A lone tyrosine sits on a strand in the binding site of the target, a DUF3846 domain-containing protein from Gemmiger. The site also takes in a hydrophobic patch and a loop rich in glycine and acidic residues. The binder is a nanobody, numbered sequentially along its chain and not by an antibody scheme. All structures and effects described here come from computation, not from experiment.

Target sequence: MNQNGEIRVLYVQPGKYPEEIKIPNTLETFQKYVCGSIESVRLDRDAYIICNDEGKLLPLPPNRLYGPTDFFAGPFLICGDGGEDLISLTDSQITKYEKKYHSPLIFLELYPKPITLKCTLELYAKCRGEEHQHDTQENEHDER

Starting nanobody: EVQLVESGGGLVQAGGSLRLSCVASGITLSSRLLAWYRQPPGNERDWVATIFFGLTALADSVKGRFTVSRDNAKNTLYLQMNSLEPEDTATYYCWDQRSQIWGQGTLVTVSS

Structure prediction before any mutation:
């Protein structure tokens, strides 16, 4: 537990590998990282996922699978279960959850159930055209 | 069926204290984002407090006077209101974000 009111968590973004970060344990910080209203989903007996409760409705980009038929949309955080509190992940939890969510996914189909491919950061960027999205001033001239 | 039932409202003198309760049925309150709102007579519903796990946030107008807490074993949300002022007079509602359900409300009247 960090004495500065920070907790050690995993940050999982669409198209990126999981990232161990230290963040203030506050409502505002969780809302910032998930890009909106927060909800919790139990990952296992020792951890929760904090994600956007409207992620599919906005929509945010699909991120990782949740069981065989569902998925998380948008960035999410993995936090330890302290009972009444969210707490830091242990080293073993970070290793386990980083492995579970390591590869970004390309979503070929979302419904009725997700169909995905594991990919590298480079392949994800090519498939999503993310390099072109960073060049907003040229959107009207790019007719391809 | 999801229900939230507030209680503990009443008439209290300025400077006094009240503790409101919100008992939930049909849902388990743990791990949910829960809130208190209040509606002063003739006005819109205002946010008062939020709780999510052990994290809380309070409206500026009530900071230092109100606290929000939860007893997961009793499936109950609380609002402790101290140093009450006449402008705290309102109907107080609890709210569950996931279900979007409101309670029926409990009236608090603070006399000068």
């Amino acid at each position: 537990m960090n004495q500065n009111g920070e907790i050690r968590v995993l940050y999982v973004q669409p198209g990126k590998y999981p990232e161990e970060i230290k963040i203030p344990n506050t409502l505002e910080t969780f809302q910032k990282y998930v890009c909106g209203s927060i909800e919790s989903v139990r990952l296992d007996r020792d951890a929760y996922i904090i994600c956007n409760d409207e992620g599919k409705l906005l929509p945010l980009p699909p991120n990782r699978l949740y069981g065989p038929t569902d998925f998380f949309a948008g960035p999410f955080l993995i936090c330890g279960d302290g009972g009444e509190d969210l707490i830091s992940l242990t080293d073993s939890q970070i290793t386990k959850y980083e492995k579970k969510y390591h590869s970004p996914l390309i979503f070929l189909e979302l419904y009725p159930k997700p169909i995905t491919l594991k990919c590298t950061l480079e392949l994800y960027a090519k498939c999503r055209g993310e390099e072109h999205q960073h060049d907003t001033q040229e959107n009207e001239h790019d007719e391809r | 069926e999801v229900q939230l039932v507030e209680s503990g409202g009443g008439l209290v003198q300025a400077g006094g204290s009240l503790r409101l309760s919100c008992v939930a049925s049909g849902i388990t309150l743990s791990s949910r984002l829960l809130a208190w709102y209040r509606q002063p007579p003739g006005n819109e519903r205002d946010w008062v407090a939020t709780i999510f796990f052990g994290l809380t946030a309070l409206a500026d107008s009530v900071k230092g006077r109100f606290t929000v807490s939860r007893d997961n074993a009793k499936n109950t949300l609380y609002l402790q209101m101290n140093s009450l002022e006449p402008e705290d007079t309102a109907t107080y509602y609890c709210w569950d974000q996931r279900s979007q359900i409101w309670g029926q409300g409990t009236l608090v009247t603070v006399s000068s």

At the start, the binder's CDR2 lays Phe52, Phe53 and Leu55 against the target. Ser31 and Leu33 of CDR1 also make contact, while Gln97 and Arg98 of CDR3 hydrogen-bond to the backbone of a target strand. This nanobody is the first lead, and each design is built on the current lead.

## Ser31Met and Phe53Leu

In simulations of the complex, the Ser31Met and Phe53Leu variant is predicted to bind far less favorably than the current lead. In the lead, both residues touch the target's Ser40 and Tyr48, and Phe53 also meets Glu84, Asp85 and Leu86. The variant has no reliable modelled position, and the effects of the two replacements cannot be separated.

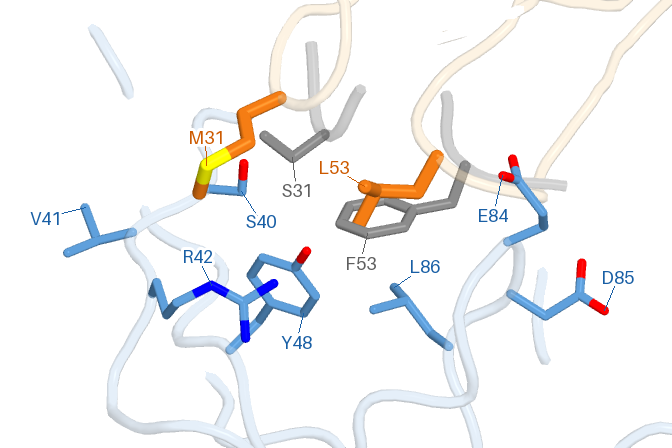
Ser31Met and Phe53Leu, with old side chains in gray, new ones in orange and target residues, including Ser40, Tyr48 and Leu86, in blue. The close-ups each come from a single predicted structure, whose polar contacts are dashed; some don't hold up in repeat predictions, and the text doesn't count them.

## Leu33Asp

Carrying Leu33Asp, the binder is predicted to bind worse than the current lead. Leu33 rests against the target's Ile38, whereas the aspartate's contacts are uncertain. A charged group is probably a poor partner for that nonpolar side chain.

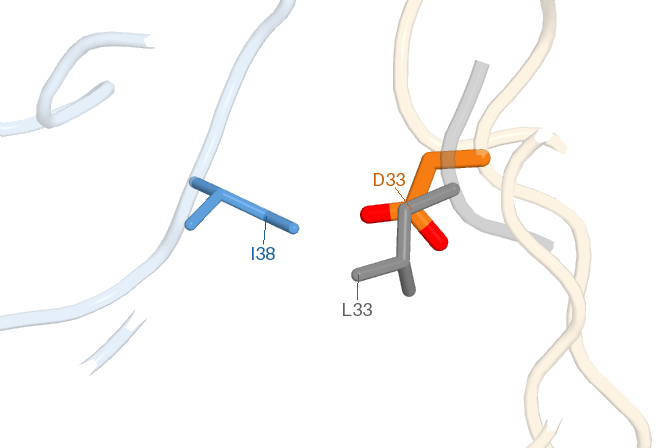
Leu33Asp beside the target's Ile38.

## Phe52Gln and Gln97Phe

Consider Phe52Gln with Gln97Phe, a pair that greatly worsens predicted binding. Phe52 lies among the target's Leu27, Ile38 and Ile50, while Gln97 hydrogen-bonds to the Ile38 backbone and touches Asp53. The variant cannot be placed with confidence, but both replacements plausibly mismatch their surroundings: an amide in a greasy patch, and a nonpolar ring beside an acid.

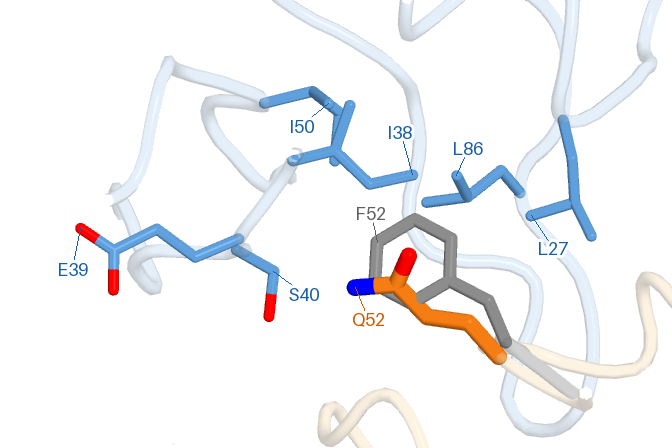
Phe52Gln, laid onto the lead's pose, among the target's Leu27, Ile38 and Ile50.

## Leu55Gly

Note that Leu55Gly sharply weakens predicted affinity relative to the current lead. Leu55 covers the target's Asn25, Thr26, Leu27 and Phe30. No dependable pose emerges with glycine, which presumably leaves that surface bare and may loosen CDR2.

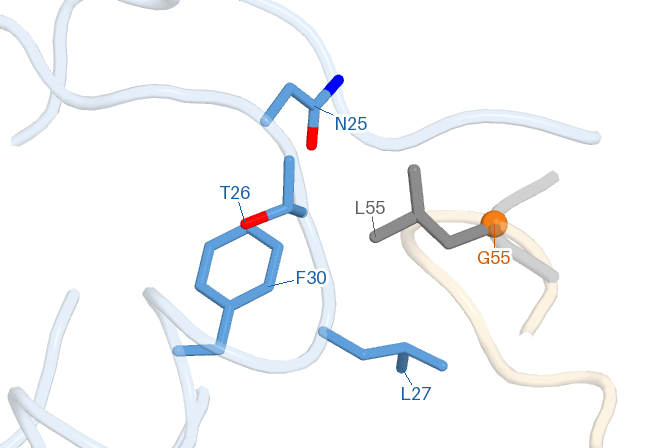
Leu55Gly, superimposed on the lead's pose, with the target's Asn25, Thr26, Leu27 and Phe30.

## Phe53Met

In simulations, the Phe53Met variant is computed to bind far less favorably than the current lead. Its contacts are unresolved, but here the loss belongs to position 53 alone. Methionine is also hydrophobic, so the space between the target's Ser40, Tyr48 and Leu86 seems to call for the flat, rigid shape of phenylalanine.

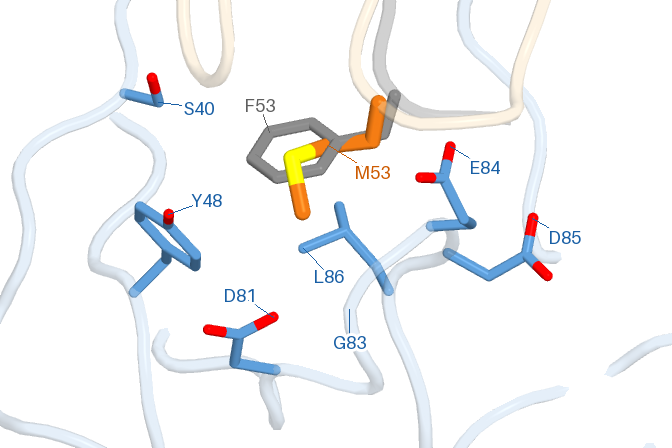
Phe53Met near the target's Ser40, Tyr48 and Leu86.

## Phe53Val and Leu55Ile

Carrying Phe53Val and Leu55Ile, the binder is expected to bind far worse than the current lead. Beta-branched side chains replace the ring beside the target's Tyr48 and the leucine beside its Leu27 and Phe30, and the resulting pose is uncertain. Losing the ring could be enough to explain this, so the isoleucine's own effect is unknown.

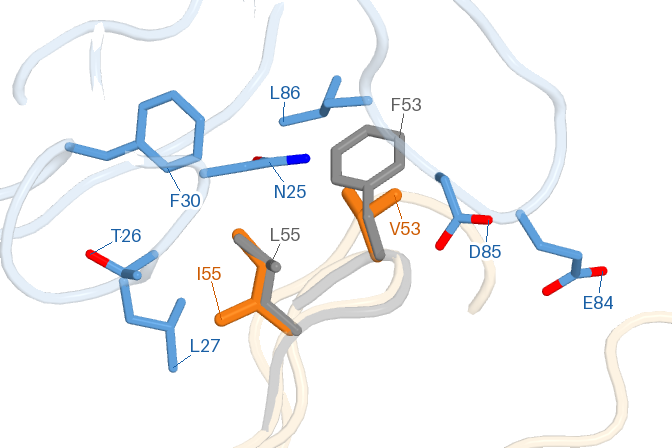
Phe53Val and Leu55Ile, laid onto the lead's pose, with the target's Leu27, Phe30, Glu84 and Leu86.

## Gly54Lys

Consider Gly54Lys in CDR2, which improves predicted binding over the current lead. The lysine keeps glycine's backbone hydrogen bond to the target's Glu84, adds a salt bridge to that residue and lies along Glu84 and Asp85. Binder Phe53 loses touch with Asp85, but a positive charge on the acidic loop probably outweighs this. The design becomes the current lead.

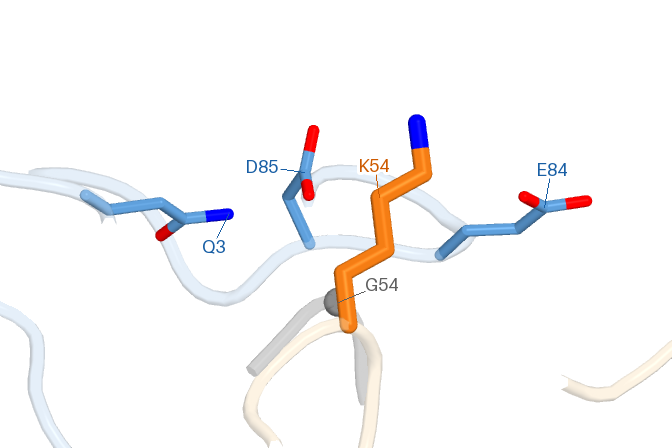
Gly54Lys with the target's Gln3, Glu84 and Asp85.

## Ala57Lys and Gln97His

Note that Ala57Lys with Gln97His greatly weakens computed affinity. Ala57 in CDR2 only grazes the target's Leu27, whereas Lys57 forms a salt bridge with Glu28. His97 trades glutamine's bond to the target's Ile38 backbone for hydrogen bonds to Ser37 and Asp53, and binder Arg98 gains a salt bridge to the target's Glu39. The lost backbone bond may matter, but the contacts do not explain so large a drop. The current lead stays.

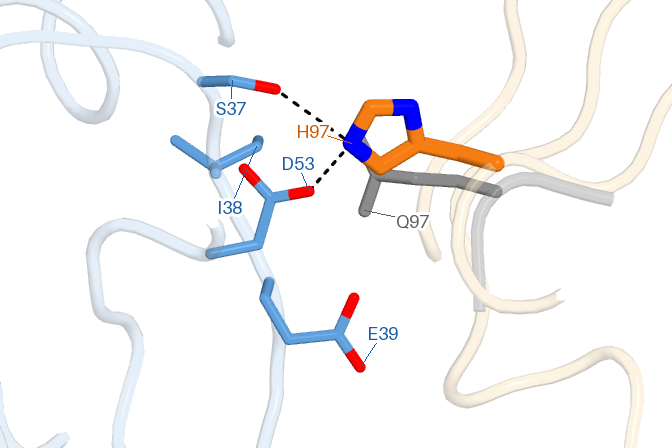
Gln97His with the target's Ser37, Ile38, Glu39 and Asp53.

## Leu55Pro

In simulations of the complex, the Leu55Pro variant is predicted to bind more favorably than the current lead. Proline keeps contact with the target's Asn25 and Thr26 but gives up Leu27 and Phe30. Binder Phe52 now reaches the target's Phe30 and Phe53 regains Asp85, while Gln97 loses Asp53. The compact, rigid ring may steady CDR2 and let its aromatic neighbors settle. Pro55 joins Lys54 in the current lead.

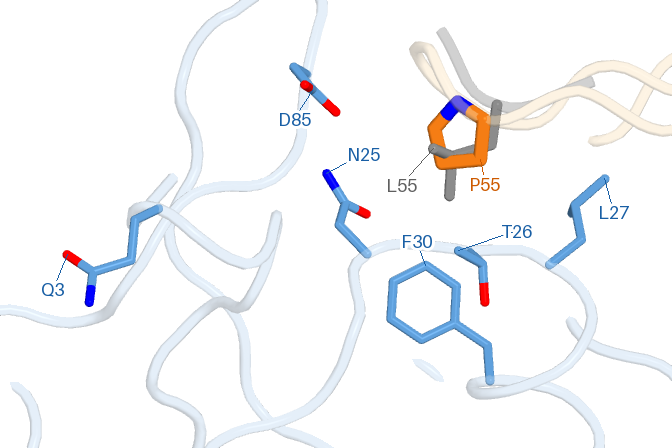
Leu55Pro near the target's Asn25, Thr26, Leu27 and Phe30.

## Ala57Asp and Gln97Lys

Carrying Ala57Asp and Gln97Lys, the binder is predicted to bind better than the current lead. Lys97 preserves the hydrogen bond to the target's Ile38 backbone, adds one to Ser37 and forms a salt bridge with Asp53. Binder Arg98 gains a salt bridge to the target's Glu39 and a hydrogen bond to Ser40. Asp57, like the alanine, hardly meets the target's Leu27. The contacts suggest a better charge match in CDR3, though neither replacement is tested alone. Both are carried forward.

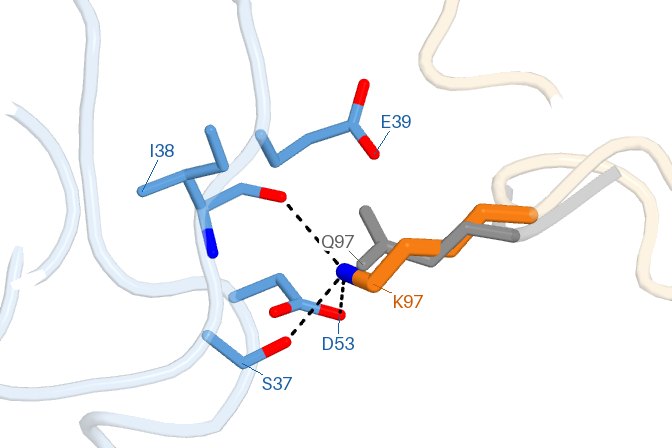
Gln97Lys with the target's Ser37, Ile38, Glu39 and Asp53.

## Pro55Tyr

Consider Pro55Tyr, which makes modelled binding far worse than the current lead's. Where proline touches the target's Asn25 and Thr26, tyrosine contacts Asn25, Phe30 and Leu86 and hydrogen-bonds to Asn25, Asp85 and the Leu86 backbone. Binder Lys54 also gains a salt bridge to Asp85. However, binder Leu33 loses the target's Ile38 and Phe52 loses Phe30, suggesting that the bulky ring disturbs the hydrophobic fit. Proline stays.

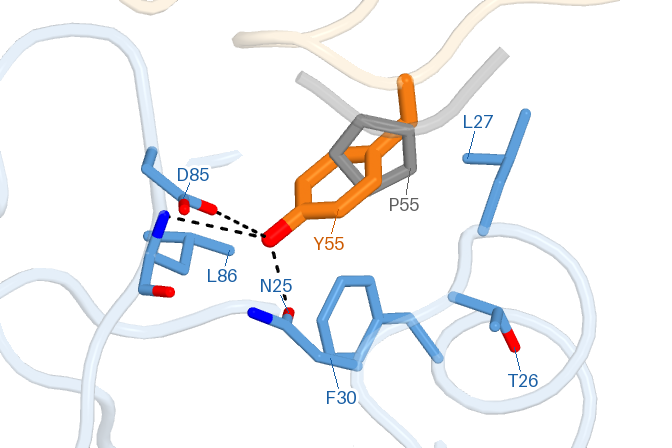
Pro55Tyr among the target's Asn25, Phe30, Asp85 and Leu86.

## Ser30Tyr and Lys54Gly

Note that Ser30Tyr with Lys54Gly improves predicted affinity over the current lead. Ser30 in CDR1 has no lasting contact, whereas Tyr30 lies against the target's Tyr48, Gly83 and Glu84 and hydrogen-bonds to Asp81 and the backbone of Gly83 and Asp85. Position 54 gives up its side-chain contact with the acidic loop but bonds to Asp85 through its backbone.

Elsewhere in the binder, framework Asn72 gains hydrogen bonds to the target's Gly83 and Glu84, Pro55 reaches Leu27, and Phe53 loses Asp85. Tyrosine plausibly suits a spot that offers both an aromatic neighbor and polar partners. Both replacements enter the current lead.

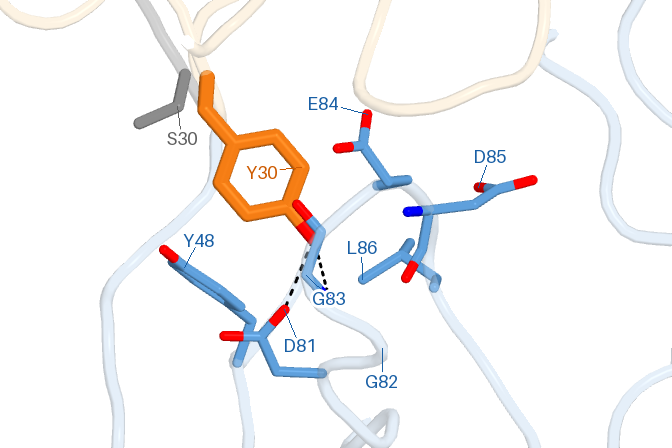
Ser30Tyr with the target's Tyr48 and the loop from Asp81 to Leu86.

## Tyr30Gly

In simulations, the Tyr30Gly variant is predicted to bind less favorably than the current lead. Glycine keeps none of the tyrosine's contacts with the target's Tyr48 and acidic loop. Binder Asn72 also loses its bond to the target's Gly83, although Phe53 regains Asp85. This single replacement supports a contribution from the Tyr30 side chain, which is retained.

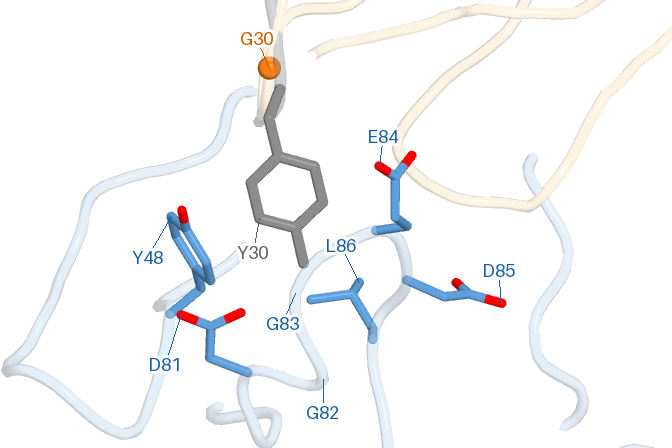
Tyr30Gly near the target's Tyr48, Asp81, Gly83, Glu84 and Asp85.

## Phe53Tyr and Arg98Lys

Carrying Phe53Tyr and Arg98Lys, the binder is computed to bind far worse than the current lead. Tyr53 leaves the target's Ser40, touches Glu84 and Asp85 and hydrogen-bonds to Asp81, while binder Tyr30 loses its contacts with Tyr48, Glu84 and Asp85. Lys98 holds none of arginine's links to the target's Glu39 and Ser40. Competition between the two binder tyrosines, the loss of arginine, or both could be responsible. Neither replacement is kept.

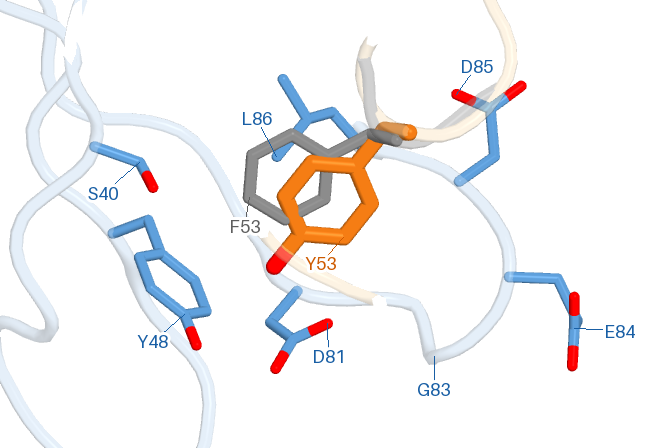
Phe53Tyr with the target's Ser40, Tyr48, Asp81 and Leu86.

## Phe52Trp and Arg98Lys

Consider Phe52Trp with Arg98Lys, which leaves predicted binding far below the current lead's. Trp52 stays in the hydrophobic patch and reaches the target's Leu86, but no longer meets Glu39 or Ser40. Lys98 merely brushes Glu39. The target's Leu27 gains contact with binder Leu33 but loses Thr50 and Pro55. Both replacements seem to loosen the hold on the target's strand, so neither can be blamed alone, and both are dropped.

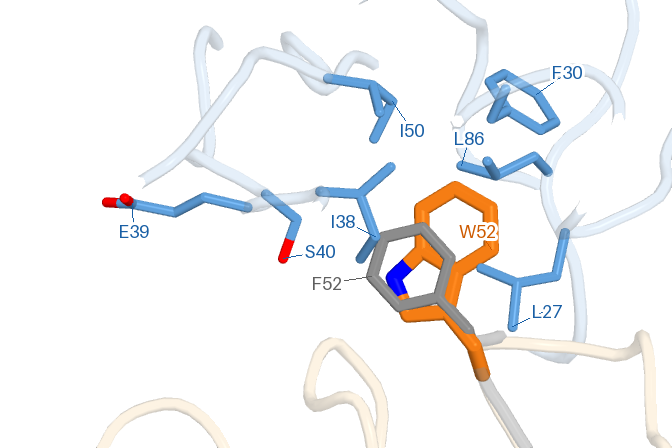
Phe52Trp among the target's Leu27, Phe30, Ile38, Ile50 and Leu86.

## What the predictions favor

The best design overall carries Ser30Tyr, Leu55Pro, Ala57Asp and Gln97Lys, with position 54 back at glycine. It is predicted to bind far better than the starting nanobody, and its interface is modelled with confidence.

Final sequence: EVQLVESGGGLVQAGGSLRLSCVASGITLYSRLLAWYRQPPGNERDWVATIFFGPTDLADSVKGRFTVSRDNAKNTLYLQMNSLEPEDTATYYCWDKRSQIWGQGTLVTVSS

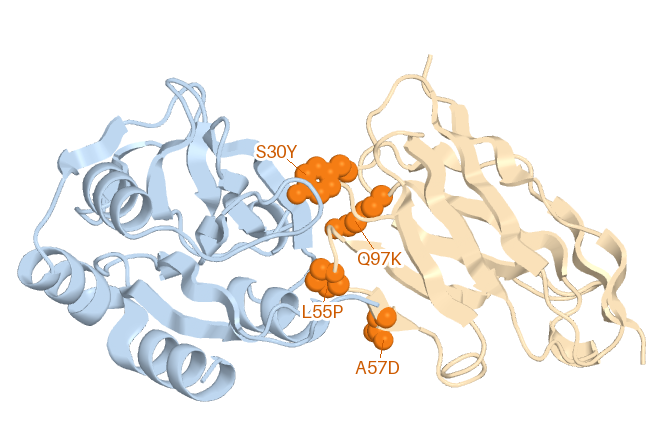
The final complex, with the target in pale blue, the binder in pale orange and side chains that differ from the start as orange spheres.

The predictions favor a hydrophobic center with polar edges. At the center, binder Phe52 covers the target's Leu27, Phe30, Ile38 and Ile50, Phe53 lies against Tyr48 and Leu86, and Leu33 offers Ile38 a nonpolar partner. Position 55 does best with compact, rigid proline.

At one edge, an aromatic side chain with a hydroxyl, binder Tyr30, engages the target's Tyr48 and acidic loop. Lysine at 54 is predicted to help in the starting background, but the best design does without it. At the other edge, long basic side chains are favored: binder Lys97 and Arg98 pair with the target's Asp53 and Glu39 while bonding to the strand's backbone.

The predictions disfavor an acid at binder position 33, glycine at 30 or 55, and tyrosine at 55. Every design that replaces Phe52, Phe53 or Arg98 fares far worse, although only Phe53 is tested alone. New hydrogen bonds and salt bridges are best avoided where they come at the cost of the central hydrophobic fit or the bonds to the target's strand.